Mutations in a minibinder modelled against diaminobutyrate acetyltransferase

The target was diaminobutyrate acetyltransferase from Bacillaceae.

Target sequence: MTTSTDATLLFRAPTKEDGKHVWNLIKNTGVLDVNSSYSYLLWCHHYQDTSAVAYEGDQLVGFVSAFLLPKKPETLFVWQIATHPSQQGKGIATSLIQHLLTRPFCQPIVHVEATISPDNKASFRLFEKLAETLHTSIHHEPLFGKELFPDSHEDEDLYRVGPISQKELKNQEETR

Starting minibinder: MEYRLVAKDKDGRVILRIEIEEITKASLRALREMADRQGKRIDSILAFKRRNGKDWELIKETKAEQ

All structures were predictions, and any gain, loss or retention of binding was computed rather than measured.

The first variant, with phenylalanine in place of Ile18 on the binder's second strand, weakened the modelled interaction. Isoleucine had packed against target Phe11, and the new ring reached His99 as well. The added contact did not explain the decline, and the starting design remained the baseline.

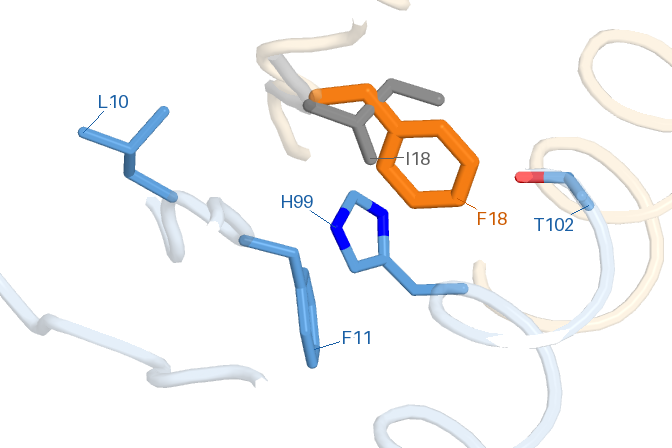
Phenylalanine in place of Ile18 near target Phe11 and His99, with the old side chain gray, the new one orange and target residues blue. Throughout, dashed lines are the polar contacts of just the one model drawn; the text goes by what most predictions agree on, which may be fewer bonds.

Valine in place of both Glu19, on that strand, and Glu22, in the following loop, was predicted to be severely damaging. Position 19 kept its backbone pairing with target Phe11 but left Arg12, position 22 left target Pro104, and the binder shifted. Removing an acid beside Arg12 may have contributed, although the mutations were not separated.

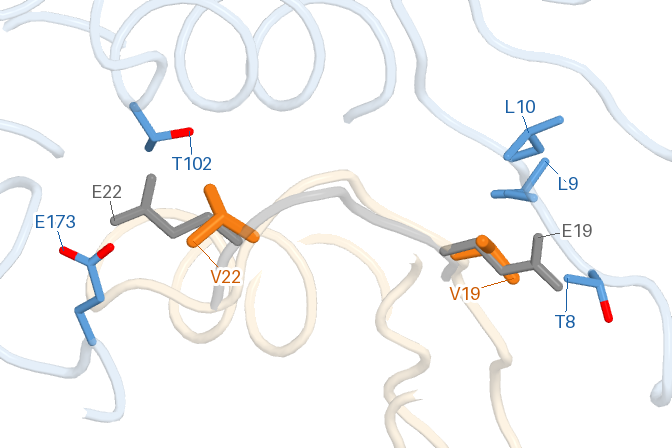
Valine in place of Glu19 and Glu22 near target Leu10 and Thr102, with the old binder overlaid on the new pose.

With lysine in place of Arg17 on the second strand and serine in place of Glu33 on the first helix, the modelled interaction became stronger. In a shifted pose, Lys17 traded arginine's hydrogen bonds to target Thr8 for a salt bridge with Asp6, retaining the backbone pairing with Leu9 and Phe11. The smaller Ser33 preserved a hydrogen bond to target Gln98. Neither could be credited alone, and both entered the baseline.

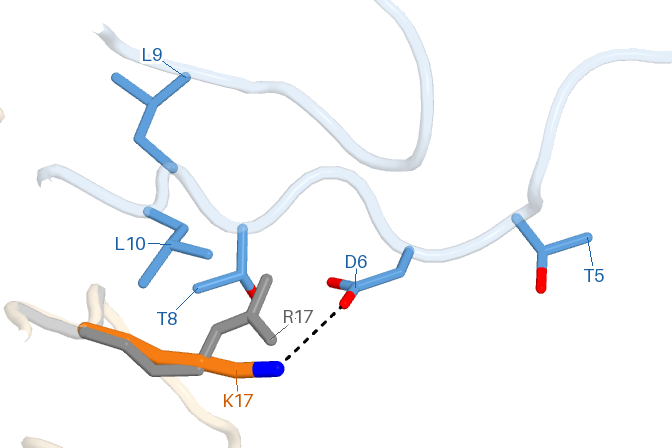
Lysine in place of Arg17, with target Asp6, Thr8 and Leu10.

Asparagine in place of Leu16, on the second strand, greatly weakened the modelled interaction. Leucine had rested against target Phe11, whereas asparagine only grazed Leu9. A polar amide was probably a poor substitute for a hydrocarbon beside that aromatic ring.

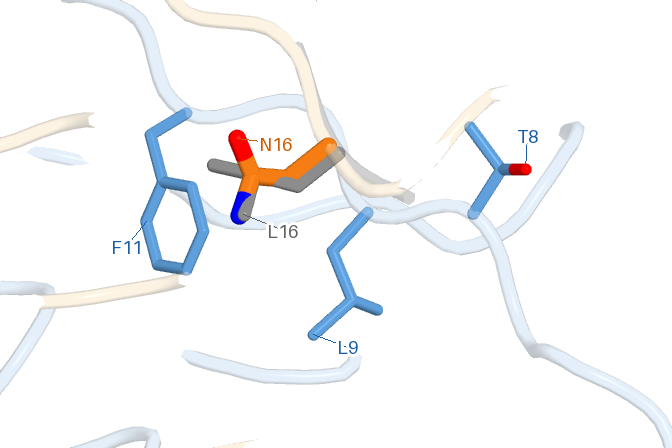
Asparagine in place of Leu16, with target Leu9 and Phe11.

Threonine in place of Arg37, on the first helix, was predicted to be damaging. It kept the packing against target Gly91 and Thr94 and the hydrogen bond to Gln98, but lost the one to Ser95. Binder Gln38 bonded to Ser95 instead, apparently without making up for arginine's long reach.

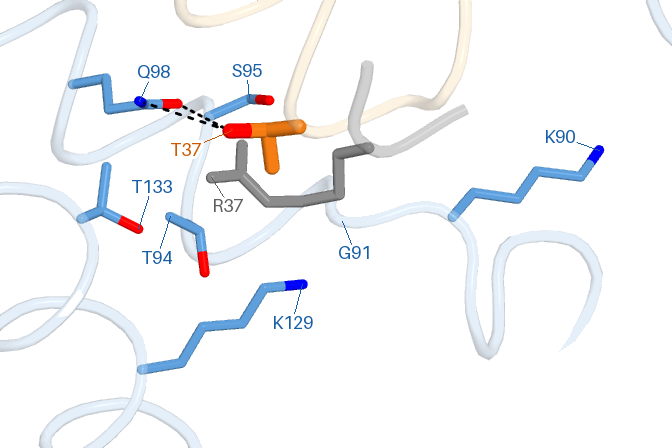
Threonine in place of Arg37, with target Thr94, Ser95 and Gln98.

Aspartate in place of Lys25, early in the same helix, left the modelled interaction essentially unchanged and was not retained. Lysine had no stable partner, and aspartate merely brushed target Lys170. Binder Lys17 lost its salt bridge, suggesting that this link was dispensable.

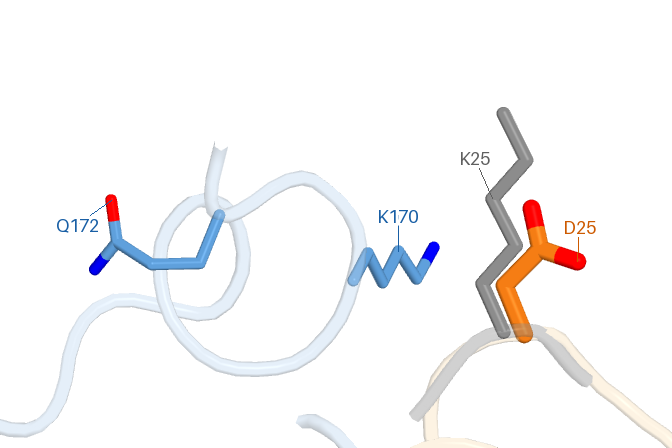
Aspartate in place of Lys25, with target Lys170 and Gln172.

Combining glutamate in place of Lys17 with threonine in place of Arg37 gave a weaker modelled interaction. Glu17 maintained the strand pairing but, being acidic, could not form a salt bridge with target Asp6. Thr37 again lacked the bond to target Ser95. Since threonine alone had been unfavorable, the glutamate's share was uncertain.

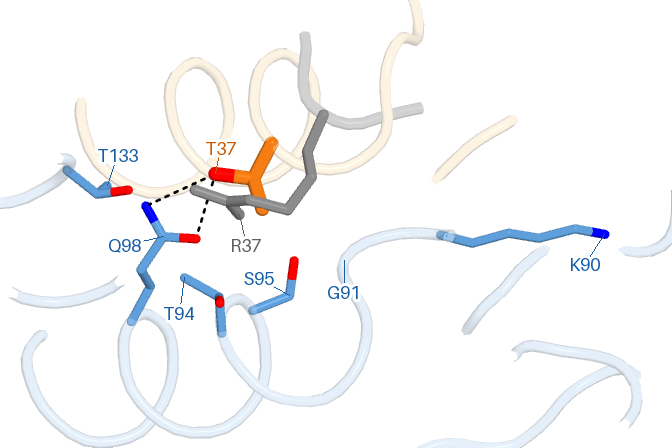
Threonine in place of Arg37 in the double variant, with target Thr94, Ser95 and Gln98.

Lysine in place of Ile18 was predicted to be highly damaging. Isoleucine had packed on target Phe11, but this variant could not be placed on the target with confidence. A charge was presumably costly at this hydrophobic site, and the earlier phenylalanine result suggested that shape mattered too.

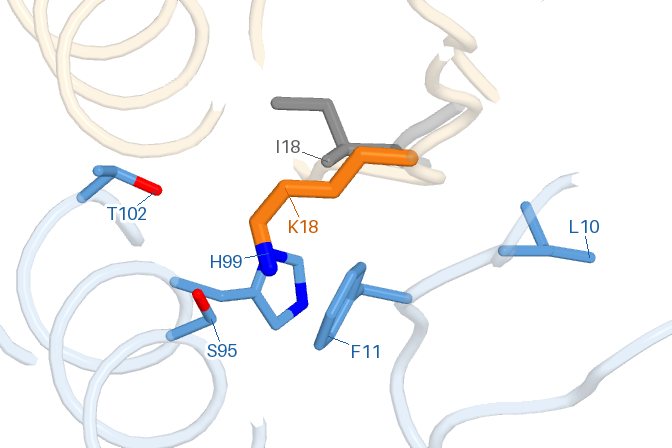
Lysine in place of Ile18, overlaid on the baseline pose near target Phe11 and His99.

The next variant carried leucine in place of Lys17 and tryptophan in place of Met34, and its modelled interaction was much weaker. Leu17 kept the strand pairing but lost the salt bridge. On the first helix, methionine had packed against target Phe11 and Ser95, which tryptophan only skimmed, and binder Ile18 and Arg37 also lost packing. The bulky ring may have disrupted the fit, though it was not tested alone.

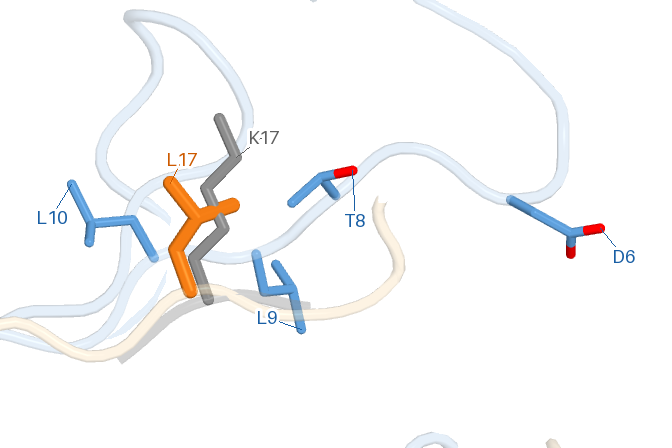
Leucine in place of Lys17, with target Asp6, Thr8 and Leu10.

Tyrosine in place of Arg4, on the first strand, weakened the modelled interaction. Both side chains made only marginal contact with target Leu10. The effect may have been indirect, as binder Leu16 and Glu19 lost packing against target Phe11 and Leu10, respectively.

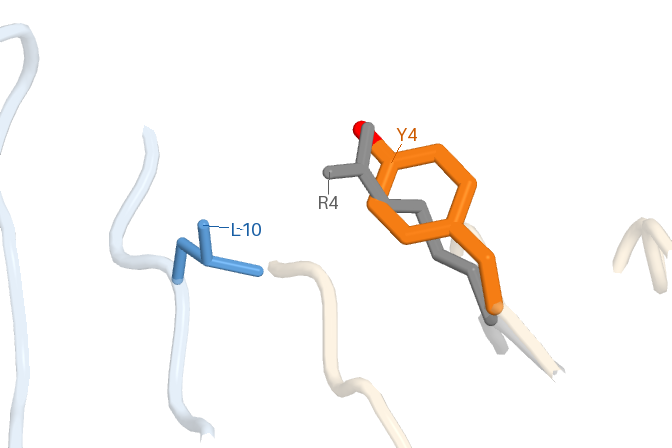
Tyrosine in place of Arg4, with target Leu10.

With tyrosine in place of Glu19, the modelled interaction weakened sharply. Tyrosine preserved the packing on target Leu10 and Arg12 and the backbone pairing with Phe11, so its contacts offered little explanation, although binder Lys17 lost its salt bridge. As with valine, the negative charge beside target Arg12 may have been missed.

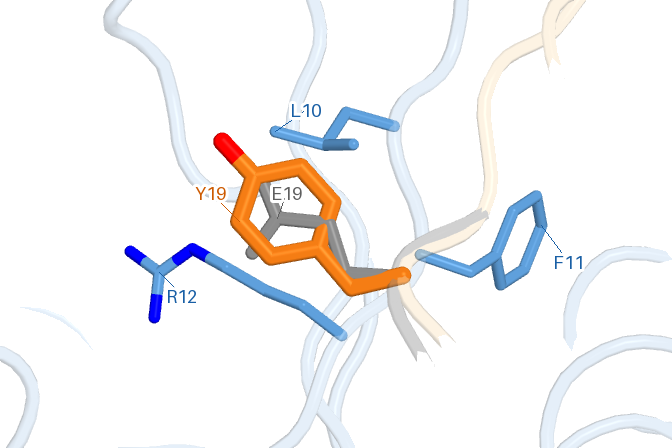
Tyrosine in place of Glu19, with target Leu10, Phe11 and Arg12.

Valine in place of Ile20, on the second strand, together with arginine in place of Ala26, on the first helix, was predicted to be advantageous. Position 20 stayed at the fringe of target Thr102. Alanine had scarcely reached that residue, but arginine packed against it and Gln107 and hydrogen-bonded to the target backbone at Leu101. Its reach plausibly explained the gain, though the mutations were not separated. Both joined the baseline, even with the Lys17 salt bridge absent.

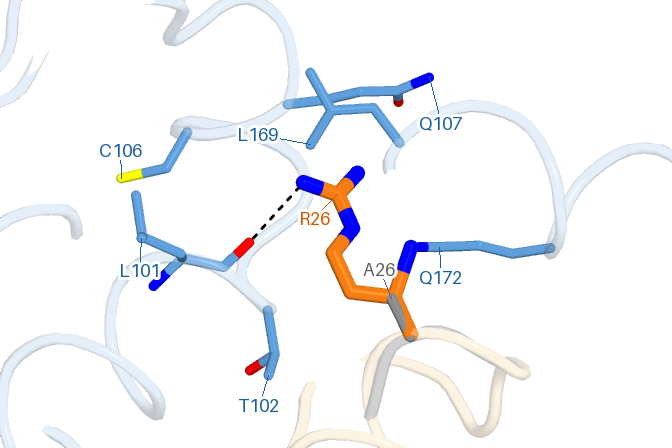
Arginine in place of Ala26, with target Leu101, Thr102 and Gln107.

Leucine in place of Gln38, late in the first helix, strengthened the modelled interaction and was carried forward. Glutamine had only grazed target Leu9, whereas leucine packed against Leu9 and Lys90. A nonpolar side chain probably suited the target's leucine and the hydrocarbon stem of its lysine.

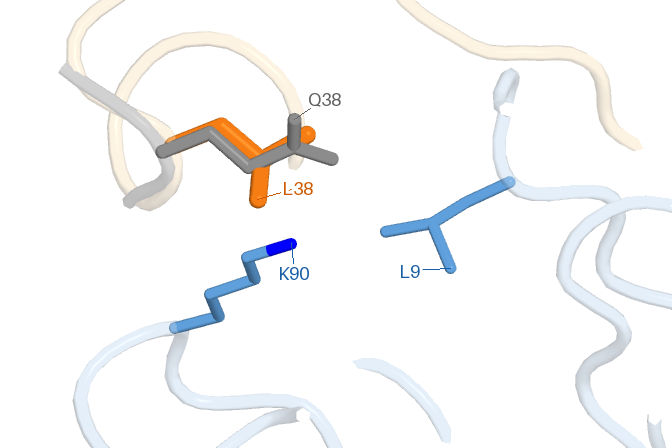
Leucine in place of Gln38, with target Leu9 and Lys90.

Glycine in place of Arg4 with glutamine in place of Arg37 was predicted to be damaging. Glycine gave up a faint contact with target Leu10 and may have loosened the binder's strand. Gln37 kept target Thr94 and a hydrogen bond to Thr133, but lost Gly91 and the bonds to Ser95 and Gln98. Either mutation could have contributed.

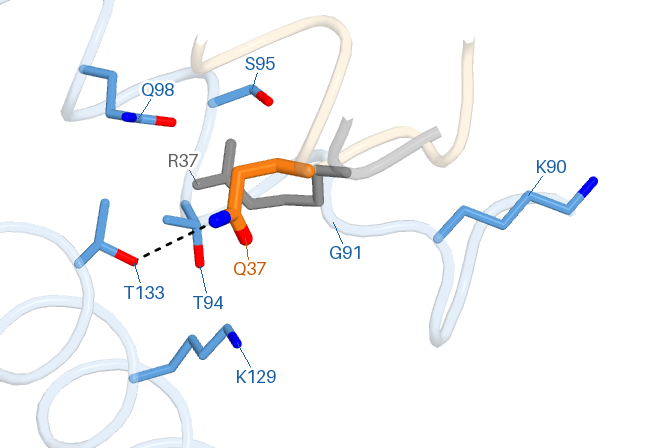
Glutamine in place of Arg37, with target Thr94, Ser95, Gln98 and Thr133.

Arginine in place of Glu19 and asparagine in place of Glu21 made the modelled interaction far weaker. Arg19 left target Leu10 and brought a positive charge close to Arg12. In the loop, Asn21 stayed on target Pro104 and removed a like-charge approach to Asp49. Repulsion at position 19 was the likelier cause, consistent with the earlier replacements of that glutamate.

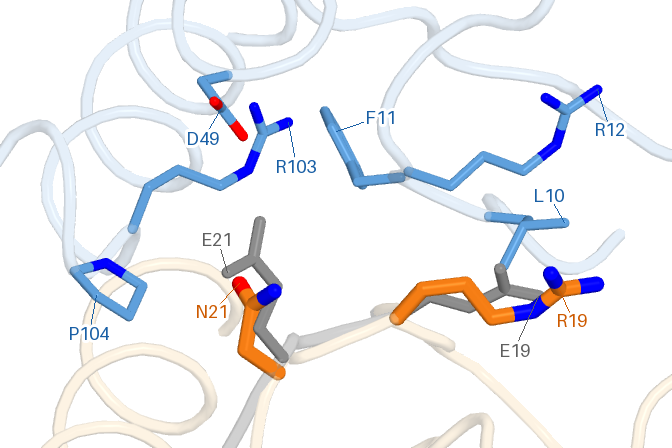
Arginine in place of Glu19 and asparagine in place of Glu21, with target Arg12, Asp49 and Pro104.

Aspartate in place of Lys25, tried on the updated baseline, was predicted to be tolerated but was not adopted. Lysine now lay against target Glu173, and aspartate lay against Asn171 instead. Neither contact appeared to matter much.

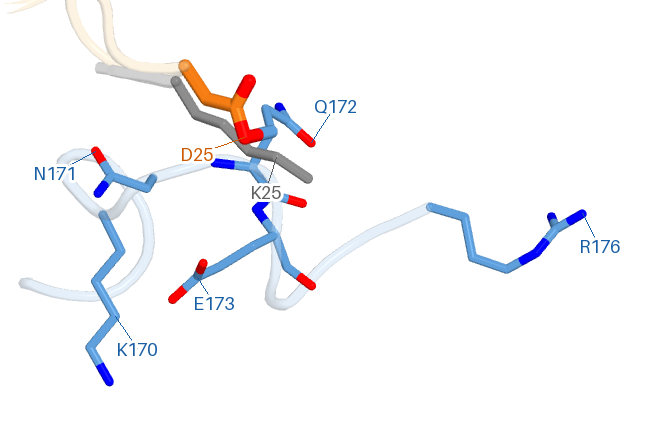
Aspartate in place of Lys25, with target Asn171 and Glu173.

Serine in place of Glu21 with leucine in place of Glu22 left the modelled interaction about the same, and the baseline stood. Both glutamates had packed on target Pro104, which their replacements only brushed. Removing the charge near target Asp49 may have offset the looser packing, or the loop may simply have contributed little.

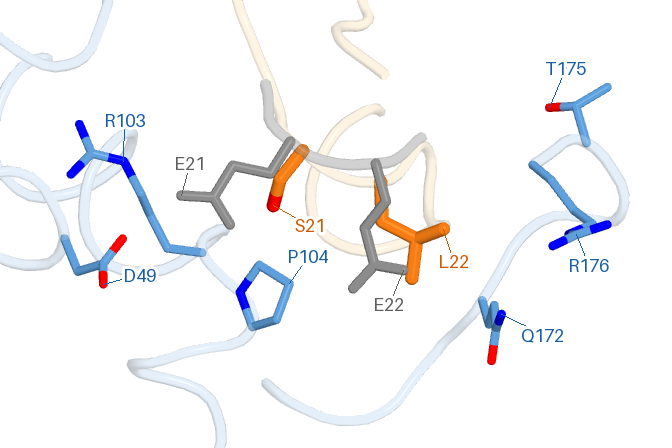
Serine in place of Glu21 and leucine in place of Glu22, with target Asp49, Pro104 and Arg176.

The best design combined Lys17, Val20, Arg26, Ser33 and Leu38, and its modelled interaction was far stronger than the starting design's. In its confidently predicted interface, the Lys17 salt bridge to target Asp6 was present, and Arg26 packed on target Thr102 and Leu169.

Final minibinder: MEYRLVAKDKDGRVILKIEVEEITKRSLRALRSMADRLGKRIDSILAFKRRNGKDWELIKETKAEQ

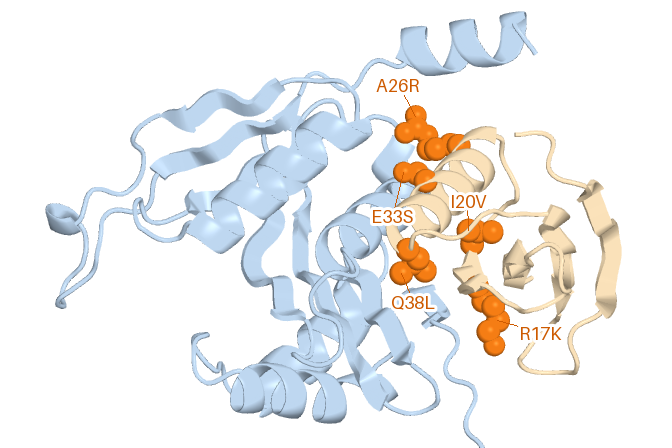
The final complex, with the target pale blue, the binder pale orange and side chains that differ from the start as orange spheres.

Overall, the predictions favored a binder that paired a strand with target Leu9 and Phe11, through the backbone of positions 17 and 19, and laid a helix along target Thr94 to Thr102. Around target Phe11 they favored aliphatic or flexible nonpolar side chains, namely binder Leu16, Ile18 and Met34, with Leu38 covering target Leu9. They also favored binder Glu19 beside target Arg12 and a long hydrogen-bonding arginine at 37, reaching target Ser95, Gln98 and Thr133. Lysine at 17, valine at 20, arginine at 26 and serine at 33 were supported only in pairs.

Binder position 25 and the loop at 21 and 22 appeared more permissive. The predictions argued against polar or charged residues at 16 and 18, an aromatic ring at 18 and possibly 34, shorter side chains at 37, and replacing Arg4 or, especially, Glu19.